# Side-chain preferences of a nanobody designed against enhancer of rudimentary homolog

The target was enhancer of rudimentary homolog: MSHTIVLVQPTKRPEGTTYADYESVNECMEGVCKMYEEHLKRMNLNSPSITYDINQLFDFIDDLADLSCLVYRADTQTYQPYNKDWTKEKIYVLLRRQAQQAGK

The starting binder was a 123-residue nanobody: QVQLQESGGGLVQAGGSLRLSCTTSGRISSNYIMSWFRQAPGEEREFVGAIILAGGRIDYADSVKGRFTISRDNAKNTFYLQMNSLKTEDTAVYYCAALLRRGGDGPGFKAYWGQGTQVTVSS

Predicted complex (target, then binder):
Amino acid sequence: MSHTIVLVQPTKRPEGTTYADYESVNECMEGVCKMYEEHLKRMNLNSPSITYDINQLFDFIDDLADLSCLVYRADTQTYQPYNKDWTKEKIYVLLRRQAQQAGK
Amino acid sequence: QVQLQESGGGLVQAGGSLRLSCTTSGRISSNYIMSWFRQAPGEEREFVGAIILAGGRIDYADSVKGRFTISRDNAKNTFYLQMNSLKTEDTAVYYCAALLRRGGDGPGFKAYWGQGTQVTVSS
């Protein structure tokens, strides 16, 4: 398990930057999904449930001014930075696995 | 609300081919992942392959890569599994599933299932 920090800058204004930390990459990716789901909930106040496809999530990430993940490396005792493209691929892998598990 | 009907199963000799169909009750939105699963007697249901309708990315289980192909015909509301070079270990009931990513209820997908179609590969 690698401690993972996501940094989110929603607009060009850096003072709006937020962060969250997680015990693993997978938990961080689920957290990014939850962030988008909360965004959808605010945009769709009259809907009792929300659904979305992965490209809607990826467009949301692309529209952020920045998103970075810092993944702890025990061997170097440092955090390795990763960008939006890495994050989107990790989310894809997570969601694919969850979809496969839903079929068992 | 999605209803699915598989067809095309049957008995085939090893090395042969078979094409399964999954017909949906109506147009399927891009929110869905259309998937094939299979289950042999006494085993857990296992993933075979899927197409993510948003963007069309297709994934296969390692055991079927290069032998099975997923495709679709939107005009007929039908998804296909072309199975080539069949082996006796491919014998199973094959299920079509439509998987919908849920938000706000925790992680996971809601699954809508067909009834399954039997594929038997004889040596």
């Amino acid at each position: 398990m690698s401690h993972t920090i996501v940094l989110v800058q929603p607009t060009k204004r850096p003072e709006g930057t937020t962060y969250a930390d997680y015990e693993s990459v997978n938990e961080c990716m689920e957290g990014v999904c939850k962030m988008y789901e909360e965004h959808l909930k605010r945009m769709n106040l009259n809907s009792p449930s929300i659904t979305y496809d992965i490209n809607q999530l990826f467009d949301f990430i692309d529209d952020l001014a920045d998103l970075s993940c810092l993944v702890y490396r025990a061997d170097t005792q440092t955090y390795q930075p990763y960008n939006k493209d890495w994050t989107k691929e990790k989310i894809y892998v997570l969601l694919r696995r969850q979809a496969q598990q839903a079929g068992k | 609300q999605v209803q699915l009907q598989e067809s095309g199963g049957g008995l085939v000799q090893a090395g042969g081919s078979l094409r399964l169909s999954c017909t949906t009750s109506g147009r399927i939105s891009s929110n869905y992942i259309m998937s094939w699963f299979r289950q042999a007697p006494g085993e857990e249901r296992e993933f075979v392959g899927a197409i993510i309708l948003a963007g069309g990315r297709i994934d296969y289980a390692d055991s079927v890569k290069g032998r099975f192909t997923i495709s679709r015909d939107n005009a007929k509301n039908t998804f296909y599994l072309q199975m080539n070079s069949l082996k006796t270990e491919d014998t199973a009931v094959y299920y079509c599933a439509a998987l919908l990513r849920r938000g706000g209820d925790g992680p996971g997908f809601k699954a809508y299932w067909g009834q399954g179609t039997q594929v038997t590969v004889s040596s």

The site comprised a target loop, I50 to D53, and neighbouring helical surfaces around E30 to E37 and E89 to G103. In the starting model, the binder's CDR1 met the loop, CDR2 lay against target Y92, and CDR3 reached both loop and helices. Aromatic framework residues covered target Q100 and G103. Numbering is sequential along each chain and follows no antibody scheme.

All structures and outcomes were computational predictions, and none was tested experimentally. Each round compared one binder mutation with the parent, the best design up to that point.

## 1. R57L

Relative to the parent, R57L sharply lowered predicted affinity. In CDR2, R57 had formed a salt bridge with target E89 while packing against and hydrogen bonding to Y92. Leucine can supply neither polar interaction, and the variant could not be placed reliably on the target.

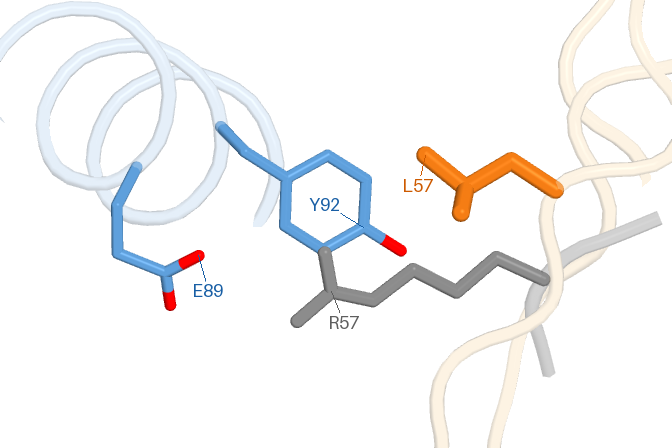
R57L beside target E89 and Y92, with the old side chain gray, the new one orange and target residues blue. Only one of the repeated predictions is pictured each time, with dashes for its possible hydrogen bonds; the description keeps to bonds found in a majority of the models.

## 2. N31K

The predicted effect of N31K was stronger binding, and this variant became the parent. The CDR1 residue kept its hydrogen bond to target T51, while its packing moved from Y52 to D53. A positive charge near that aspartate may have helped in this background.

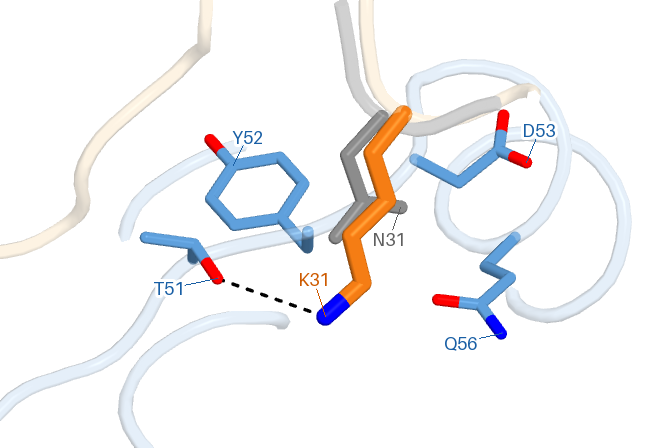
N31K with target T51, Y52, D53 and Q56.

## 3. P107S

In a word, the prediction for P107S was neutral. The CDR3 proline had only grazed target E30 and Q98, whereas serine hydrogen bonded to K34. Such a bond may do little more than replace one to water, and the parent was retained.

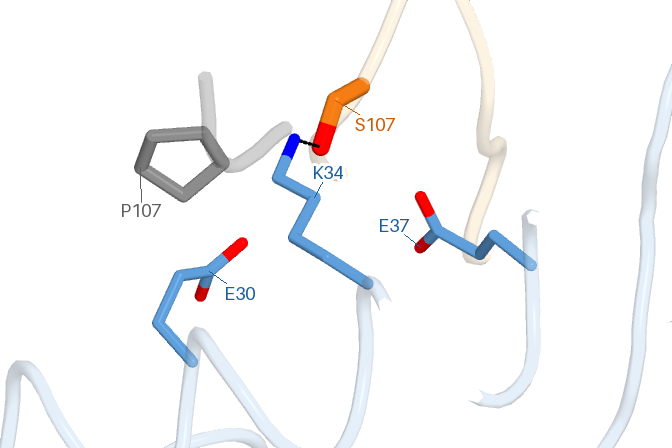
P107S near target E30, K34 and E37, with the old binder laid onto the new pose.

## 4. D59Y

The computed verdict on D59Y was greatly reduced binding. D59, in CDR2, had rested against target R96 and formed a salt bridge with it. Tyrosine removed the charge and added bulk, either of which could explain why no dependable binding arrangement emerged.

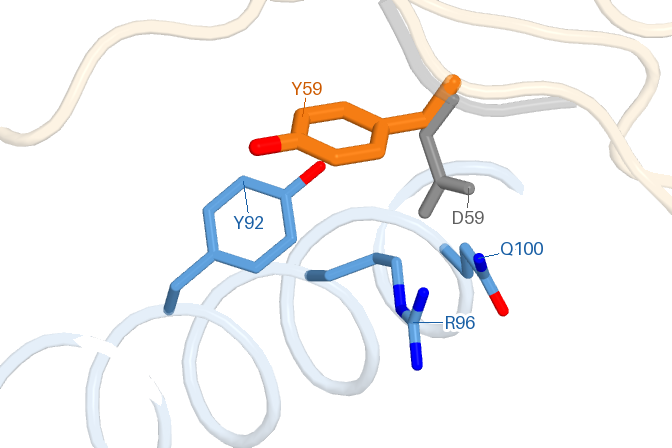
D59Y near target Y92, R96 and Q100, with the variant laid onto the earlier design's pose.

## 5. L100D

Variant L100D had lower predicted affinity than the parent. The CDR3 leucine had packed against target T51, but aspartate found no lasting partner. The binder shifted, and its K31, R57 and R101 lost hydrogen bonds to target T51, Y92 and Q98, respectively. The leucine therefore seemed to help seat the wider interface.

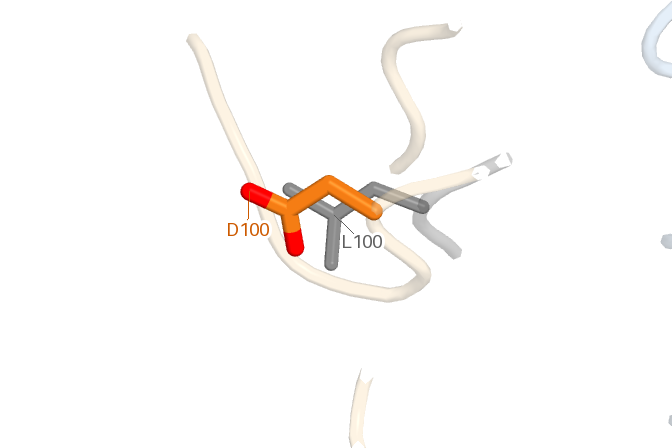
L100D, with the old binder laid onto the new pose and no target residue near enough to draw.

## 6. R101G

Modelled affinity for R101G was severely compromised. From CDR3, R101 had made salt bridges with target E30 and E37, hydrogen bonded to Y52 and Q98, and packed against Y52 and L95. Its backbone had also paired with that of Y52. Glycine gave no convincing complex, suggesting that the long, charged side chain tied these separate parts of the site together.

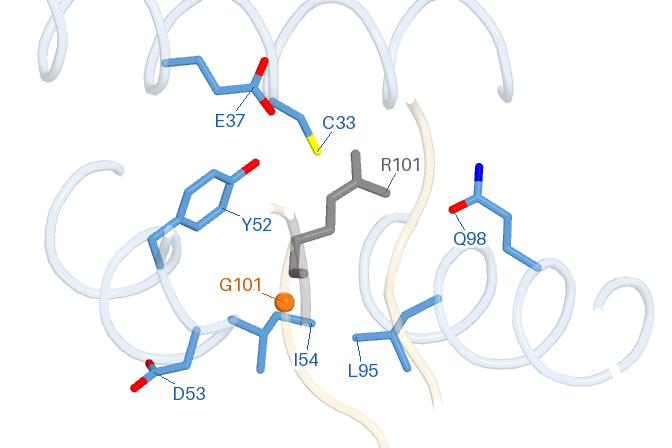
R101G among target residues including E37, Y52, L95 and Q98.

## 7. R57F

With R57F, predicted affinity fell far below that of the parent. An aromatic ring might in principle stack on target Y92, but it cannot reproduce the arginine's hydrogen bond to that residue or its salt bridge with E89. As with leucine, the binder's placement was uncertain, implying that hydrophobic bulk was insufficient here.

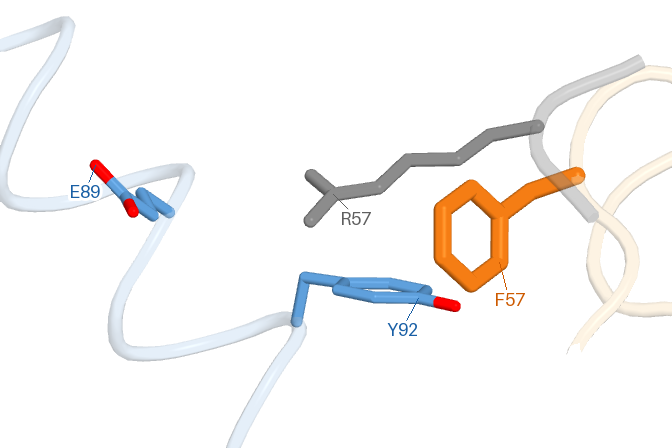
R57F beside target E89 and Y92.

## 8. K31D

The expected effect of K31D was weaker binding. Aspartate kept the hydrogen bond to target T51, packed against Y52 instead of D53, and added a hydrogen bond to the D53 backbone. These contacts alone did not explain the decline, although repulsion between the two aspartates was a plausible cause.

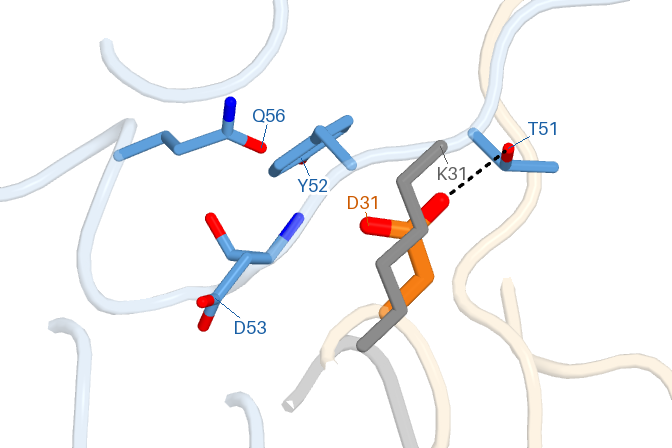
K31D with target T51, Y52, D53 and Q56.

## 9. A111I

Summed up in a word, the prediction for A111I was better, and the mutation was carried forward. The CDR3 alanine had scarcely reached target A102. Isoleucine packed against it, and binder F109 gained contact with the same residue. This added hydrophobic packing apparently outweighed the loss of the hydrogen bond between binder R57 and target Y92.

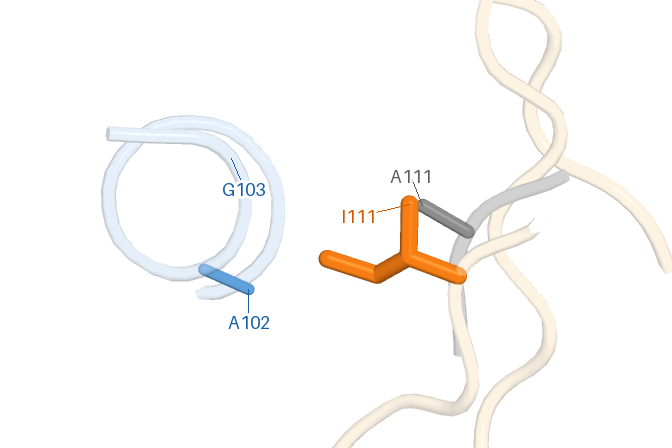
A111I beside target A102 and G103.

## 10. I52L

The verdict on I52L was essentially unchanged predicted binding, so the parent stood. In CDR2, leucine preserved the packing against target Y92 and also reached R96. Binder L53 gained contacts with target I54 and Y92, and binder R101 gained a backbone hydrogen bond with Y52. These gains may have been offset, since binder K31 and A54 lost packing against target T51 and D53, respectively, and R101 lost its salt bridge with E30.

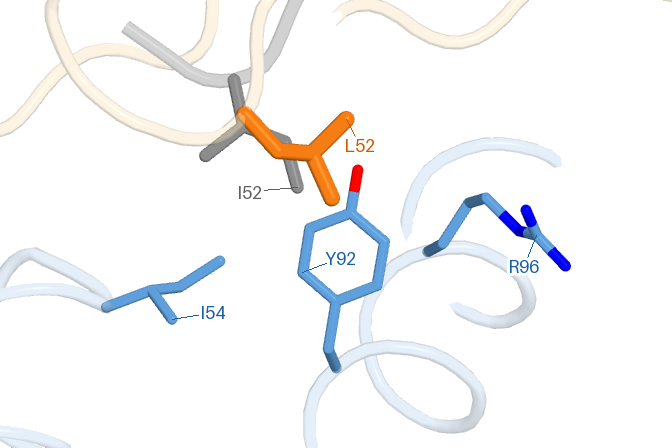
I52L with target I54, Y92 and R96.

## 11. R102L

Variant R102L had higher computed affinity than the parent and replaced it. The CDR3 arginine had brushed target S49, I50 and T51, and leucine made similarly faint contact with I50 and T51. The contacts did not account for the improvement, though an effect on the conformation of CDR3 was possible.

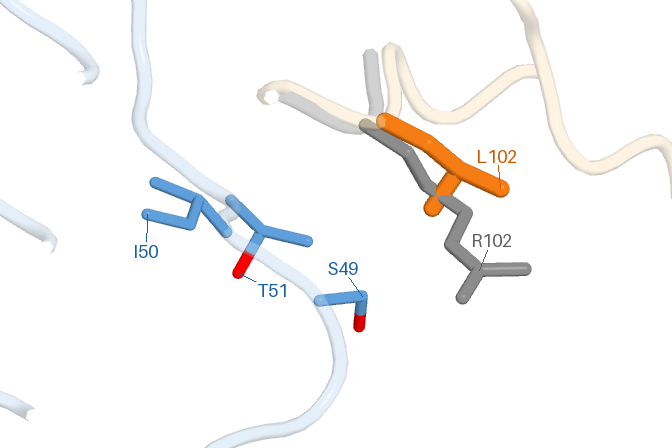
R102L beside target S49, I50 and T51.

## 12. G103M

Predicted affinity for G103M was heavily compromised. The binder's G103, in CDR3, had shared a backbone hydrogen bond with target I50. Methionine kept this bond and packed against target E37, L40, K41, I50 and Y52, with further packing gained elsewhere. The added contacts did not explain the loss; the side chain may have crowded the site or strained a turn suited to glycine.

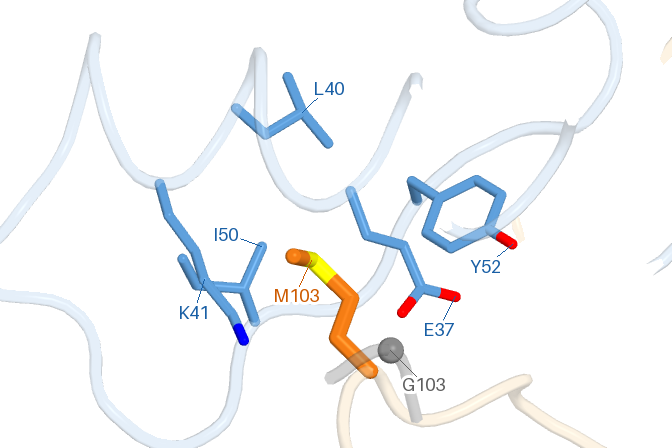
Binder G103M among target E37, L40, K41, I50 and Y52.

## 13. G103L

Relative to the parent, G103L greatly lowered modelled affinity. Leucine retained the backbone bond to target I50 and touched the same residues as methionine. Meanwhile, binder R101 lost its salt bridge with target E30, and binder G104 its backbone hydrogen bond to E37. Together, the two substitutions suggested that this position tolerated bulk poorly.

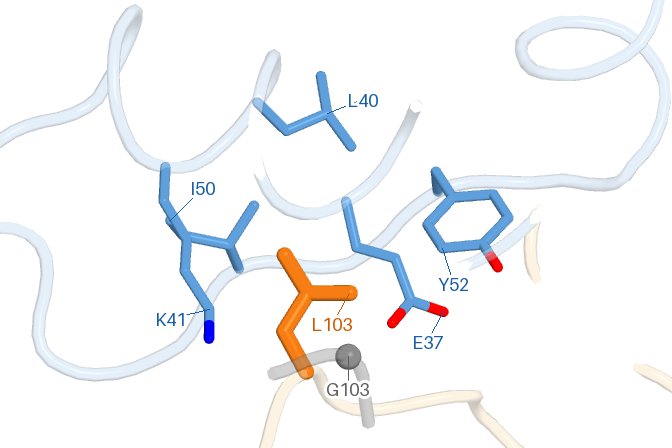
Binder G103L among target E37, L40, K41, I50 and Y52.

## 14. P107N

P107N was predicted to make binding neither stronger nor weaker, and it was not kept. Like proline, asparagine only skimmed target E30 and K34, although the backbone of binder G106 gained a hydrogen bond to K34. As with serine, a new bond to this lysine brought no evident benefit.

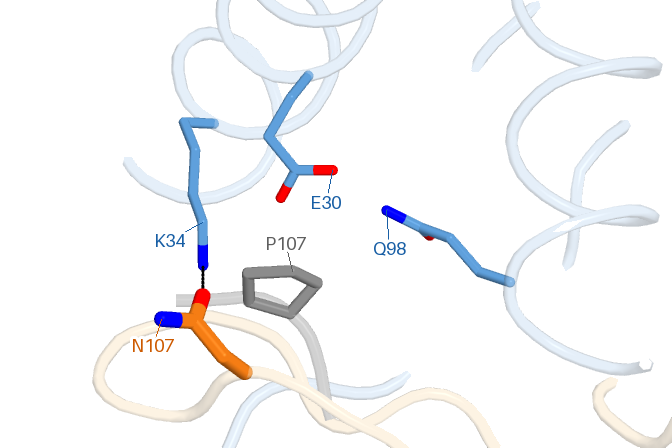
P107N near target E30, K34 and Q98.

## 15. F109R

In a word, the computed outcome of F109R was worse. The CDR3 phenylalanine had covered target Q98, A99 and A102, whereas arginine retained only A102. Binder I33 gained packing against target A99, but binder G104 lost its hydrogen bond to E37. A flexible, charged side chain was probably a poor match for a helical patch built around alanines.

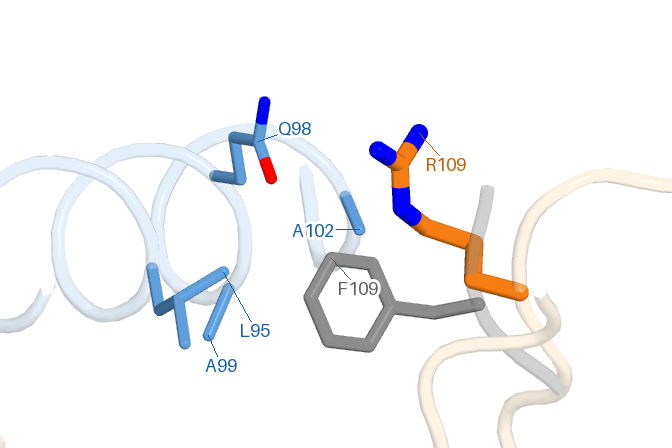
F109R with target L95, Q98, A99 and A102.

## 16. K31N

The modelled verdict on K31N was roughly unchanged binding, and lysine stayed. Both residues hydrogen bonded to target T51 and packed against Y52 and D53, but asparagine exchanged packing against T51 for a hydrogen bond to the D53 backbone. Because this mutation reversed that of round 2 without evident cost, the advantage of lysine appeared to depend on the rest of the binder.

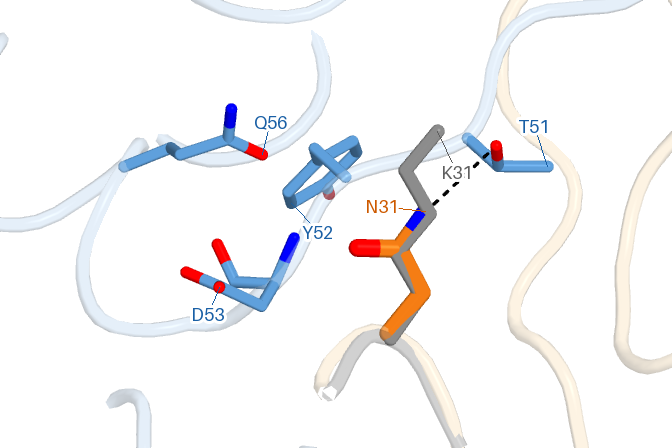
K31N with target T51, Y52, D53 and Q56.

## The resulting design and the target's preferences

The best design was the variant from round 11, which carried N31K, R102L and A111I and was predicted to bind far better than the start. Its interface was modelled with confidence.

Its sequence was: QVQLQESGGGLVQAGGSLRLSCTTSGRISSKYIMSWFRQAPGEEREFVGAIILAGGRIDYADSVKGRFTISRDNAKNTFYLQMNSLKTEDTAVYYCAALLRLGGDGPGFKIYWGQGTQVTVSS

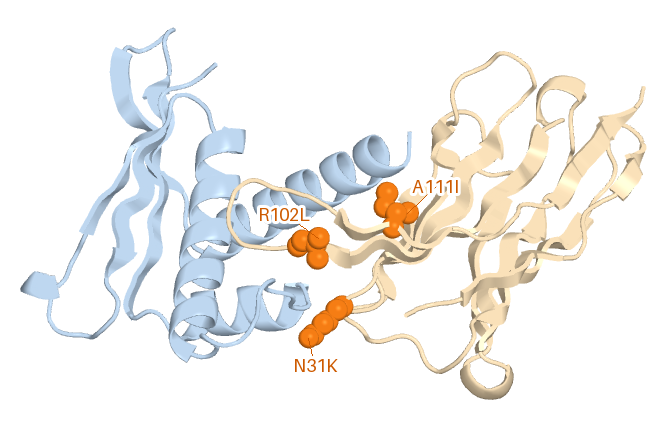
The final complex, with the target pale blue, the binder pale orange and side chains that differ from the start as orange spheres.

The predictions favoured a binder anchored by complementary charges: R57 facing target E89 and Y92, D59 facing target R96, and R101 spanning target E30, E37, Y52 and Q98. Every replacement tried at these binder positions removed the charge and was strongly disfavoured.

Around these anchors, the predictions favoured hydrophobic side chains, with binder L100 against target T51, and binder F109 and I111 on the helix around target A102. Leucine was also preferred to arginine at binder position 102, for reasons the contacts left open. Binder position 31 accepted lysine or, in the final background, asparagine, while positions 52 and 107 tolerated the alternatives tried.

The predictions argued against aspartate at binder position 31, charged replacements for L100 or F109, and bulky residues at binder position 103. There, glycine pairing with the backbone of target I50 was favoured over larger residues that touched more of the target.